# Designing a minibinder for a Lactobacillus DUF771 protein

The target is a DUF771 domain-containing protein from an unclassified Lactobacillus.

Target sequence: MVQSIKLAELEIPIPKGFRIITDEEFNDLNQKADYGRWWSMKDVEERYHRKRNWILGVLYNPKFKPLLEHKAVMYGGKGGKSVYLFEPTKFSKFMREWFPEIDKEMSNGYLNVKKAN

Starting binder sequence: NLARKYFEENPDTVDGVLEIQADYIKDNPEEFEPGEEYEISAPISDDFILTMHFVVDENGKIKRPINQLTHKKTGEFVDAKGKIDYDEDN

All structures and binding effects described here come from computation, not from measurement.

## 1. E19M+E33D+I44Y+S45N

In the starting binder, the first template, Glu19 and Glu33 form salt bridges with target Arg52 and Lys115, respectively. Binder Ile44 grazes target Tyr60 and Pro62, and Ser45 grazes the same proline. For this binder, the four edits are predicted to hinder binding. No reliable bound arrangement emerges, so the loss cannot be traced to any one edit.

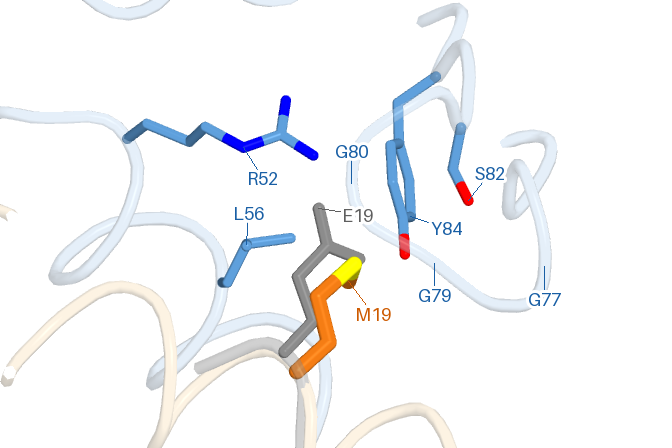
E19M near target Arg52, Leu56 and Tyr84, with the old side chain gray, the new one orange and target residues blue. Dashes in these pictures mark polar contacts in a single prediction; the discussion ignores those that don't recur across predictions.

## 2. E33I+E36F+Y38V+I40H

Binder Glu33 pairs with target Lys115, and Glu36 brushes target Lys115 and Asn117. On the binder's first strand, Tyr38 rests against that lysine and Ile40 against target Leu111 and Val113. In this binder, the edits are expected to reduce binding sharply. The mutant cannot be placed with confidence. A polar histidine plausibly suits the hydrophobic patch poorly, although its effect is not isolated.

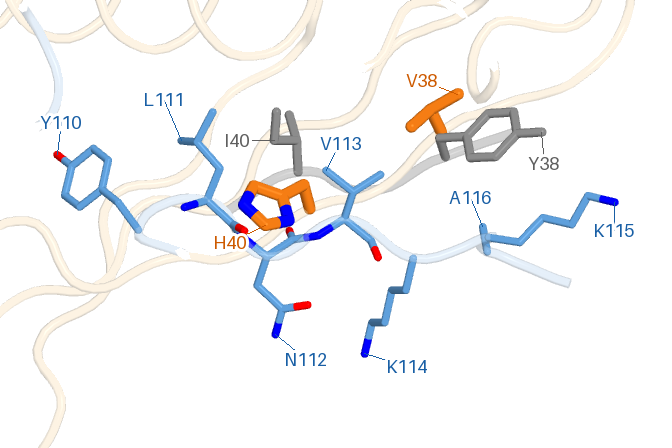
I40H and Y38V, laid onto the template's pose, along target Tyr110 to Ala116.

## 3. A22V+H53R

Neither Ala22, in the binder's second helix, nor His53, in its second strand, keeps in contact with the target. Per the model, the pair of edits probably enhances recognition, and the mutant becomes the template. Binder Arg53 just reaches target Ala116, against which binder Glu37 now settles, while Val22 stays clear. These small changes hardly explain the gain.

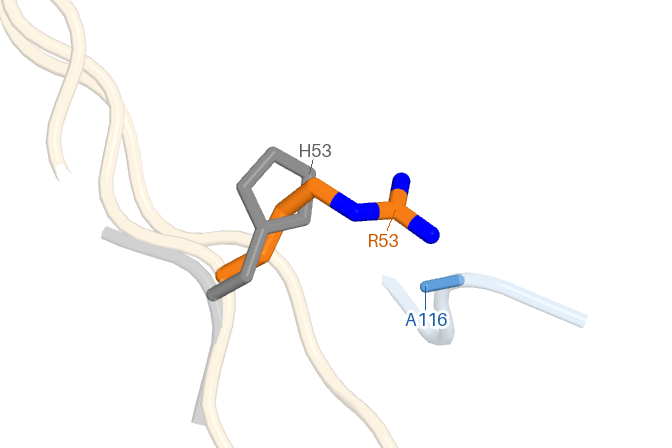
H53R beside target Ala116.

## 4. D15N+P43D

Asp15, in the binder's second helix, has no lasting target contact. Pro43, in its first strand, lies against target Pro62 and Tyr110 and makes a backbone hydrogen bond to the latter. Carrying these edits, the binder forms a predicted interaction weaker than the template's. Asn15 gains a hydrogen bond to the backbone of target Gly77, but Asp43 only skims Tyr110. Losing the proline's nonpolar fit likely outweighs the new bond.

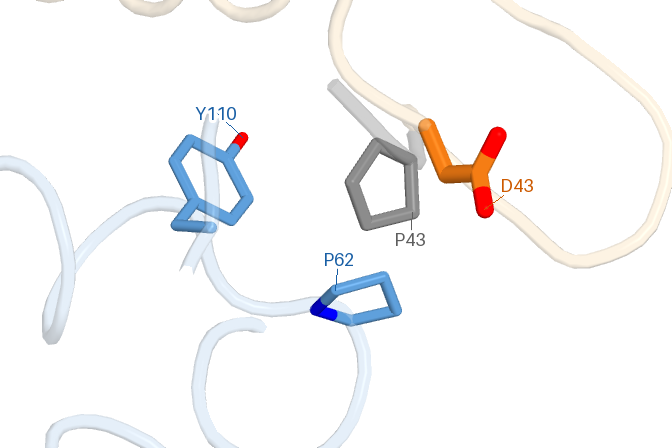
P43D beside target Pro62 and Tyr110.

## 5. T13F+Y38W

Thr13, in the binder's second helix, touches target Lys65, and binder Tyr38 leans on target Lys115. Versus the template, this mutant is computed to bind worse. Both larger rings keep those partners, with Phe13 adding target Tyr60 and Trp38 adding target Lys114. The contacts do not explain the loss, a reminder that more touching need not mean a better fit.

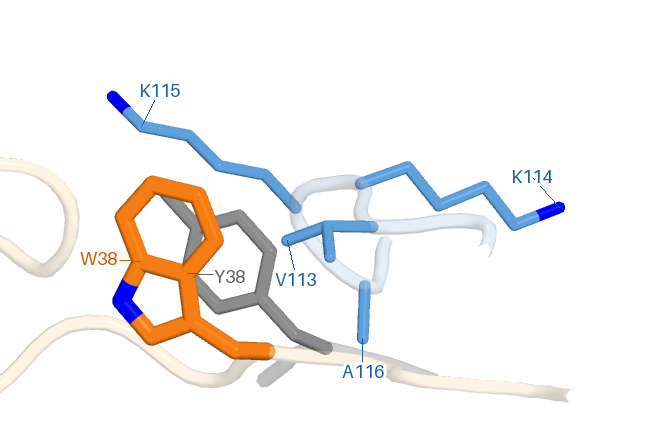
Y38W along target Val113 to Ala116.

## 6. E33P+E39D

Binder loop residue Glu33 pairs with target Lys115. Glu39, on the first strand, holds target Lys114 by backbone hydrogen bonding, packing and a salt bridge. For this binder, the edits are predicted to be roughly binding-neutral, and the template stays. Pro33 loses contact and Asp39 retains only the backbone bond, but binder Glu36 takes over the bridge to Lys115. Neighbouring acids seem able to cover for one another.

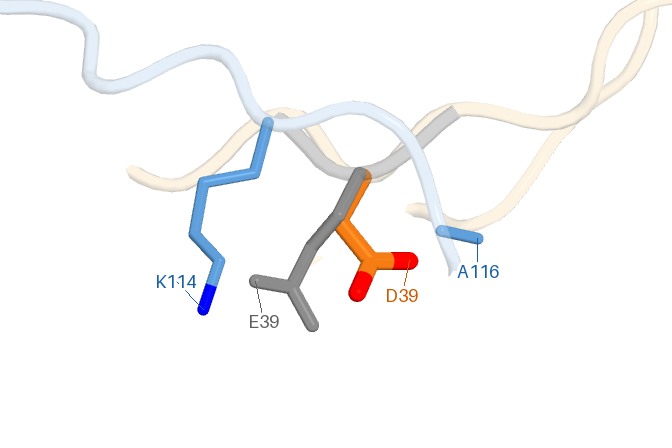
E39D beside target Lys114 and Ala116.

## 7. V17I+P43M

Val17, in the binder's second helix, sits against target Tyr60, and binder Pro43 against target Pro62 and Tyr110. Per the model, these edits probably impair recognition of the target. Ile17 only brushes the two tyrosines, while Met43 skims Tyr110 and loses the backbone hydrogen bond to it. Both replacements are hydrophobic, which suggests that shape matters here as well as nonpolar character.

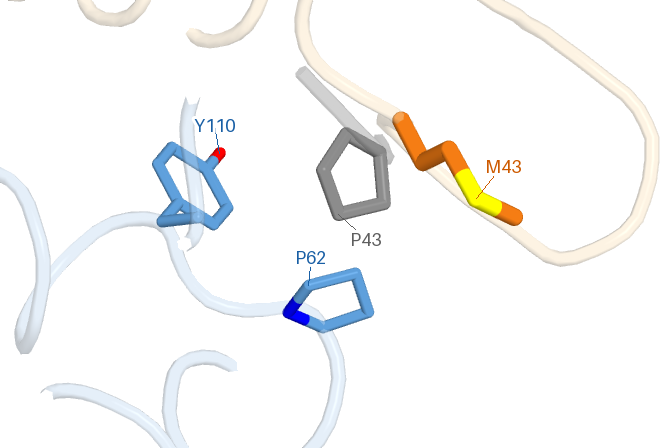
P43M beside target Pro62 and Tyr110.

## 8. D23P+I44E

Asp23, in the binder's second helix, forms a salt bridge with target Arg52, and binder Ile44 lightly touches target Tyr60 and Pro62. With these edits, the modelled interaction is far weaker than the template's. No dependable complex is found. Proline may distort the helix as well as remove the charge, and glutamate may be unwelcome beside the target's rings.

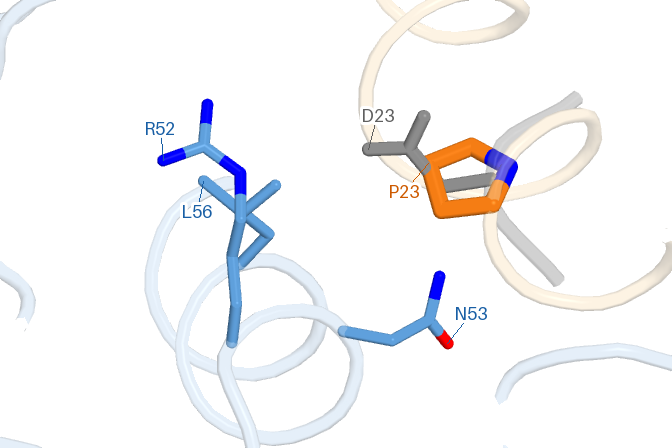
D23P, laid onto the template's pose, near target Arg52, Asn53 and Leu56.

## 9. E36P+Y38P

Binder Glu36, in the loop before the first strand, grazes target Lys115, and binder Tyr38 lies along that lysine. Versus the template, the mutant is predicted to bind better, and it is carried forward. Yet contacts dwindle: Pro36 has no steady partner, Pro38 only brushes target Lys114 and Lys115, and binder Glu33 loses its salt bridge. The prolines may instead stiffen the approach to the strand, lowering the cost of ordering it.

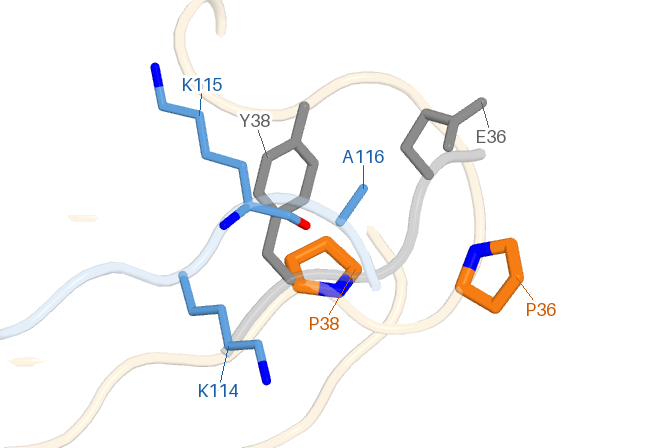
Y38P and E36P near target Lys114, Lys115 and Ala116.

## 10. E39N+I84V

In this template, binder Glu39 holds target Lys114 backbone to backbone, and binder loop residue Ile84 is off the interface. In this binder, the edits are expected to reduce binding greatly. Asn39 keeps the backbone bond and Val84 gains no partner, so the contacts offer no explanation. Since aspartate is tolerated in mutant 6, negative charge near the target's lysines may matter, though I84V could also contribute.

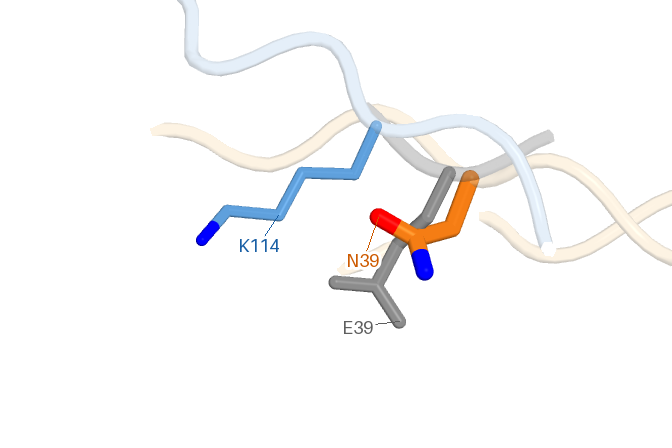
E39N beside target Lys114.

## 11. E9N+E31K

Glu9, in the binder's first helix, makes no regular target contact, while its loop residue Glu31 just reaches target Lys115. For this binder, the edits are computed to hinder binding. Neither new residue engages the target. Removing two acids and adding a base may weaken longer-range attraction to the target's lysine-bearing strand.

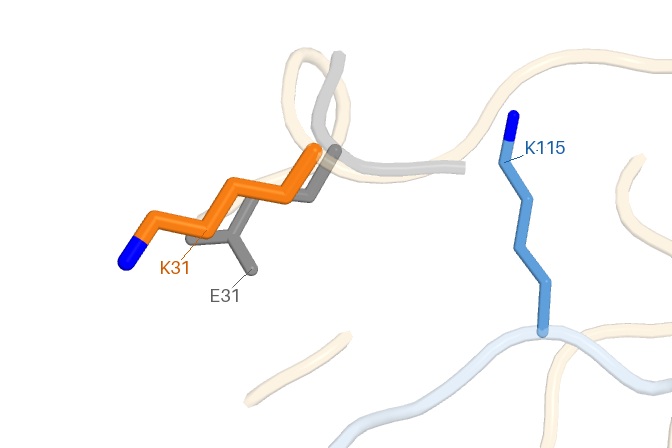
E31K near target Lys115.

## 12. G16A+E37P

Gly16, in the binder's second helix, grazes target Tyr60, and binder loop residue Glu37 skims target Lys114 to Ala116. In this binder, the edits are predicted to boost binding, giving a new template. Ala16 now rests on Tyr60, and binder Pro36 and Pro38 meet target Ala116 and Val113, although binder Thr13 and Phe32 lose contacts. The added methyl may fill a gap and steady the helix, while Pro37, itself only brushing Ala116, may stiffen the loop.

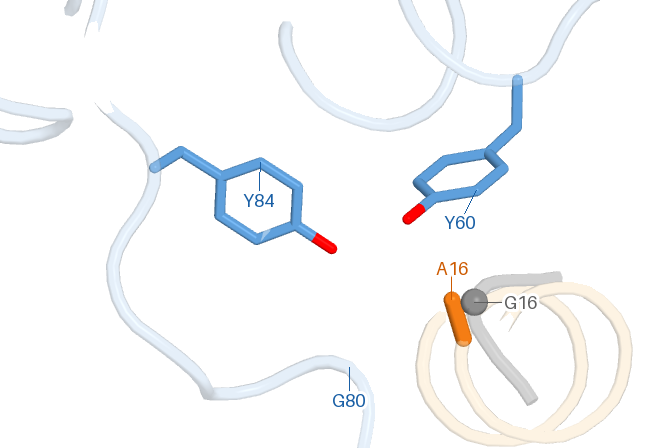
G16A near target Tyr60, Gly80 and Tyr84.

## 13. P36E+P38Y+P43K+F77L

Binder Pro36 touches target Ala116, Pro38 touches target Val113, and Pro43 fits against target Pro62 and Tyr110. Phe77, in the binder's fifth strand, is off the interface. Per the model, the set probably impairs recognition. Glu36 loses contact, Leu77 makes none, and Tyr38 returns to target Lys115. Lys43 keeps the Pro62 contact and the backbone bond but no longer lies against Tyr110, a loss shared with mutants 4 and 7 and so a likely cause.

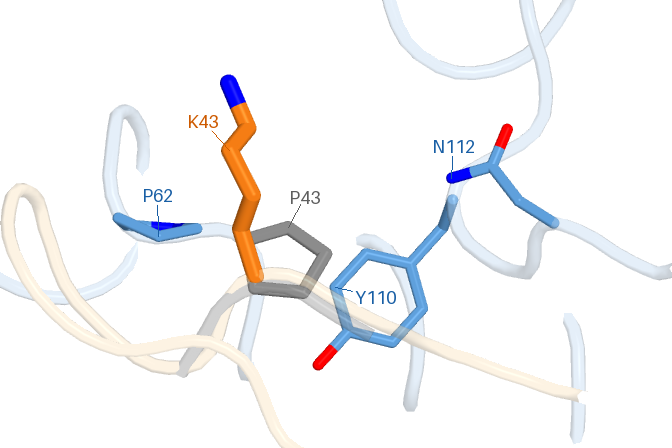
P43K near target Pro62, Tyr110 and Asn112.

## 14. Q21M+D79Y

Gln21, in the binder's second helix, lies against target Leu111, while Asp79, in its fifth strand, has no stable partner on the target. Carrying these edits, the binder forms a stronger predicted interaction and replaces the template. Met21 keeps the leucine contact, and Tyr79 remains uninvolved. Methionine plausibly suits a leucine better than a polar amide does, but the two edits are not tested apart.

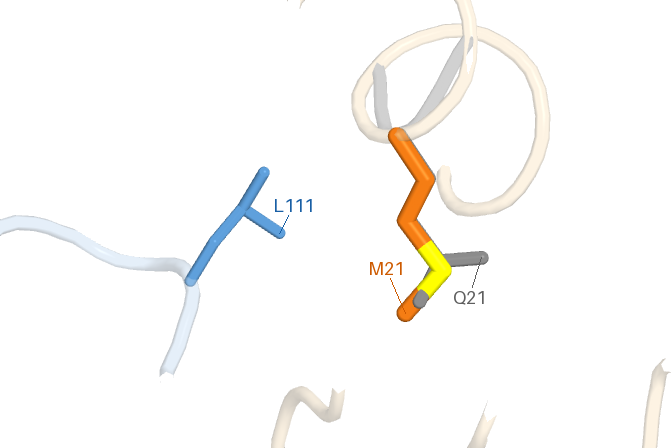
Q21M beside target Leu111.

## 15. Y24M+A42S

Tyr24, in the binder's second helix, covers target Leu111 and Val113, and Ala42, in its first strand, abuts target Tyr110. Versus the template, the mutant is expected to bind far worse. Its position on the target becomes uncertain. Exchanging a broad ring for a flexible chain, adding a hydroxyl to a nonpolar contact, or both, may undo the hydrophobic centre of the interface.

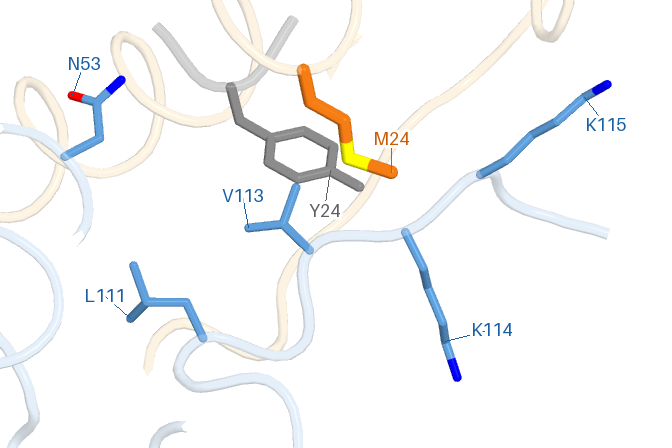
Y24M near target Asn53, Leu111 and Val113.

## 16. P38Y+V78T

Binder Pro38 touches target Val113, and Val78, in the binder's fifth strand, lies outside the interface. For this binder, the edits are modelled as about binding-neutral, and they are not kept. Tyr38 meets target Lys115, binder Phe32 takes over at Val113, and binder Pro37 bonds to the backbone of target Ala116. Meanwhile binder Val17 and Met21 release target Tyr110 and Leu111, so gains and losses may cancel.

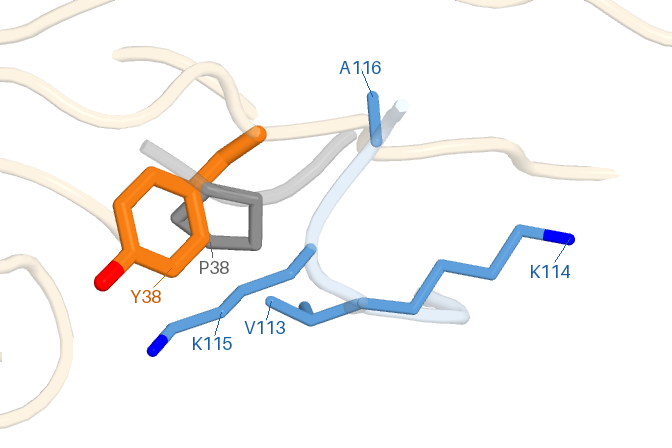
P38Y along target Val113 to Ala116.

## 17. F7Y+A16S+P38Y+F48L

Binder Ala16 rests on target Tyr60, and Pro38 on target Val113. Phe7 and Phe48, in the binder's first helix and second strand, have no steady target contact. In this binder, the edits are computed to boost binding, and all four enter the template. Ser16 stays against Tyr60 and adds a hydrogen bond to it. Binder Tyr38 and Glu33 re-engage target Lys115, while Tyr7 and Leu48 stay clear. Because P38Y brings no net gain in mutant 16, the serine's bond is an appealing explanation, though it is not isolated.

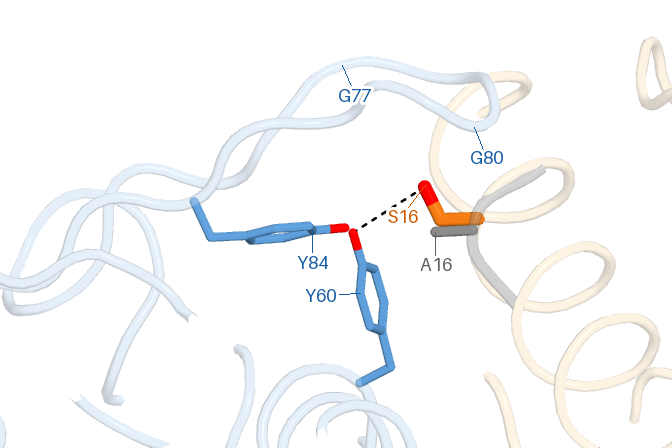
A16S near target Tyr60, Gly77, Gly80 and Tyr84.

## 18. P37M+Y38H

Binder Pro37 touches target Ala116 and bonds to its backbone, and binder Tyr38 leans on target Lys115. Per the model, the edits probably leave recognition intact, and the template is unchanged. Both new residues make only glancing contacts and binder Glu39 loses its salt bridge, while binder Asp15 reaches target Lys78. This end of the interface appears forgiving.

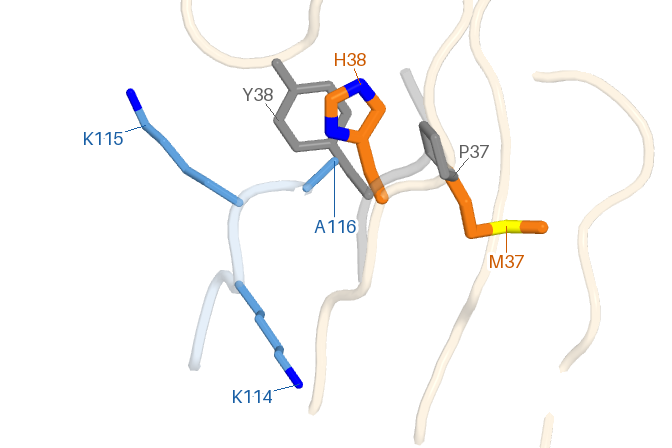
P37M and Y38H near target Lys114, Lys115 and Ala116.

## 19. V17R+I44R

Binder Val17 nestles against target Tyr60 and Tyr110, and binder Ile44 brushes target Pro62. Carrying both arginines, the binder forms a predicted interaction far weaker than the template's. It shifts on the target: Arg17 moves to Pro62, Arg44 finds no partner, and binder Thr13 and Ser16 leave Tyr60. Long, charged side chains probably cannot be accommodated on this largely nonpolar surface.

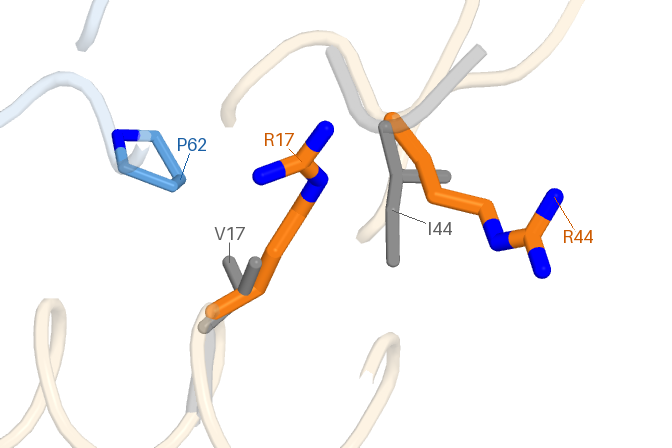
V17R and I44R near target Pro62, with the old binder laid onto the new pose.

## What the target wants from a binder

The best design is mutant 17, predicted to bind far better than the start, with a confidently modelled interface. Relative to the start, it carries F7Y+G16S+Q21M+A22V+E36P+E37P+F48L+H53R+D79Y.

Final binder sequence: NLARKYYEENPDTVDSVLEIMVDYIKDNPEEFEPGPPYEISAPISDDLILTMRFVVDENGKIKRPINQLTHKKTGEFVYAKGKIDYDEDN

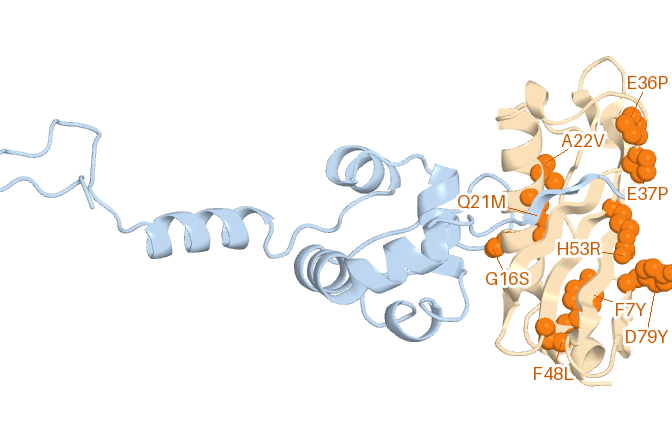
The final complex, with the target pale blue, the binder pale orange and side chains that differ from the start as orange spheres.

The predictions favor a binder that pairs a strand with the target's strand and lays a helix alongside. Binder Pro37, Glu39 and Ser41 bond backbone to backbone with target Ala116, Lys114 and Asn112. Nonpolar or aromatic side chains at binder positions 17, 20, 21, 24, 40 and 42 cover target Leu56, Tyr60, Tyr110, Leu111 and Val113.

Since every mutant combines edits, preferences at single positions remain inferences. On the binder, the predictions favor a small residue at 16, especially a serine able to bond to target Tyr60, along with valine at 17, methionine at 21, tyrosine at 24 and proline at 43. They also favor acids at 31 and 39, near the target's lysines. Binder positions 36 to 38 are more permissive and accept proline.

The predictions disfavor charged or polar replacements at binder positions 17, 40, 42 and 44, proline at helix position 23, and every tested substitute for Pro43.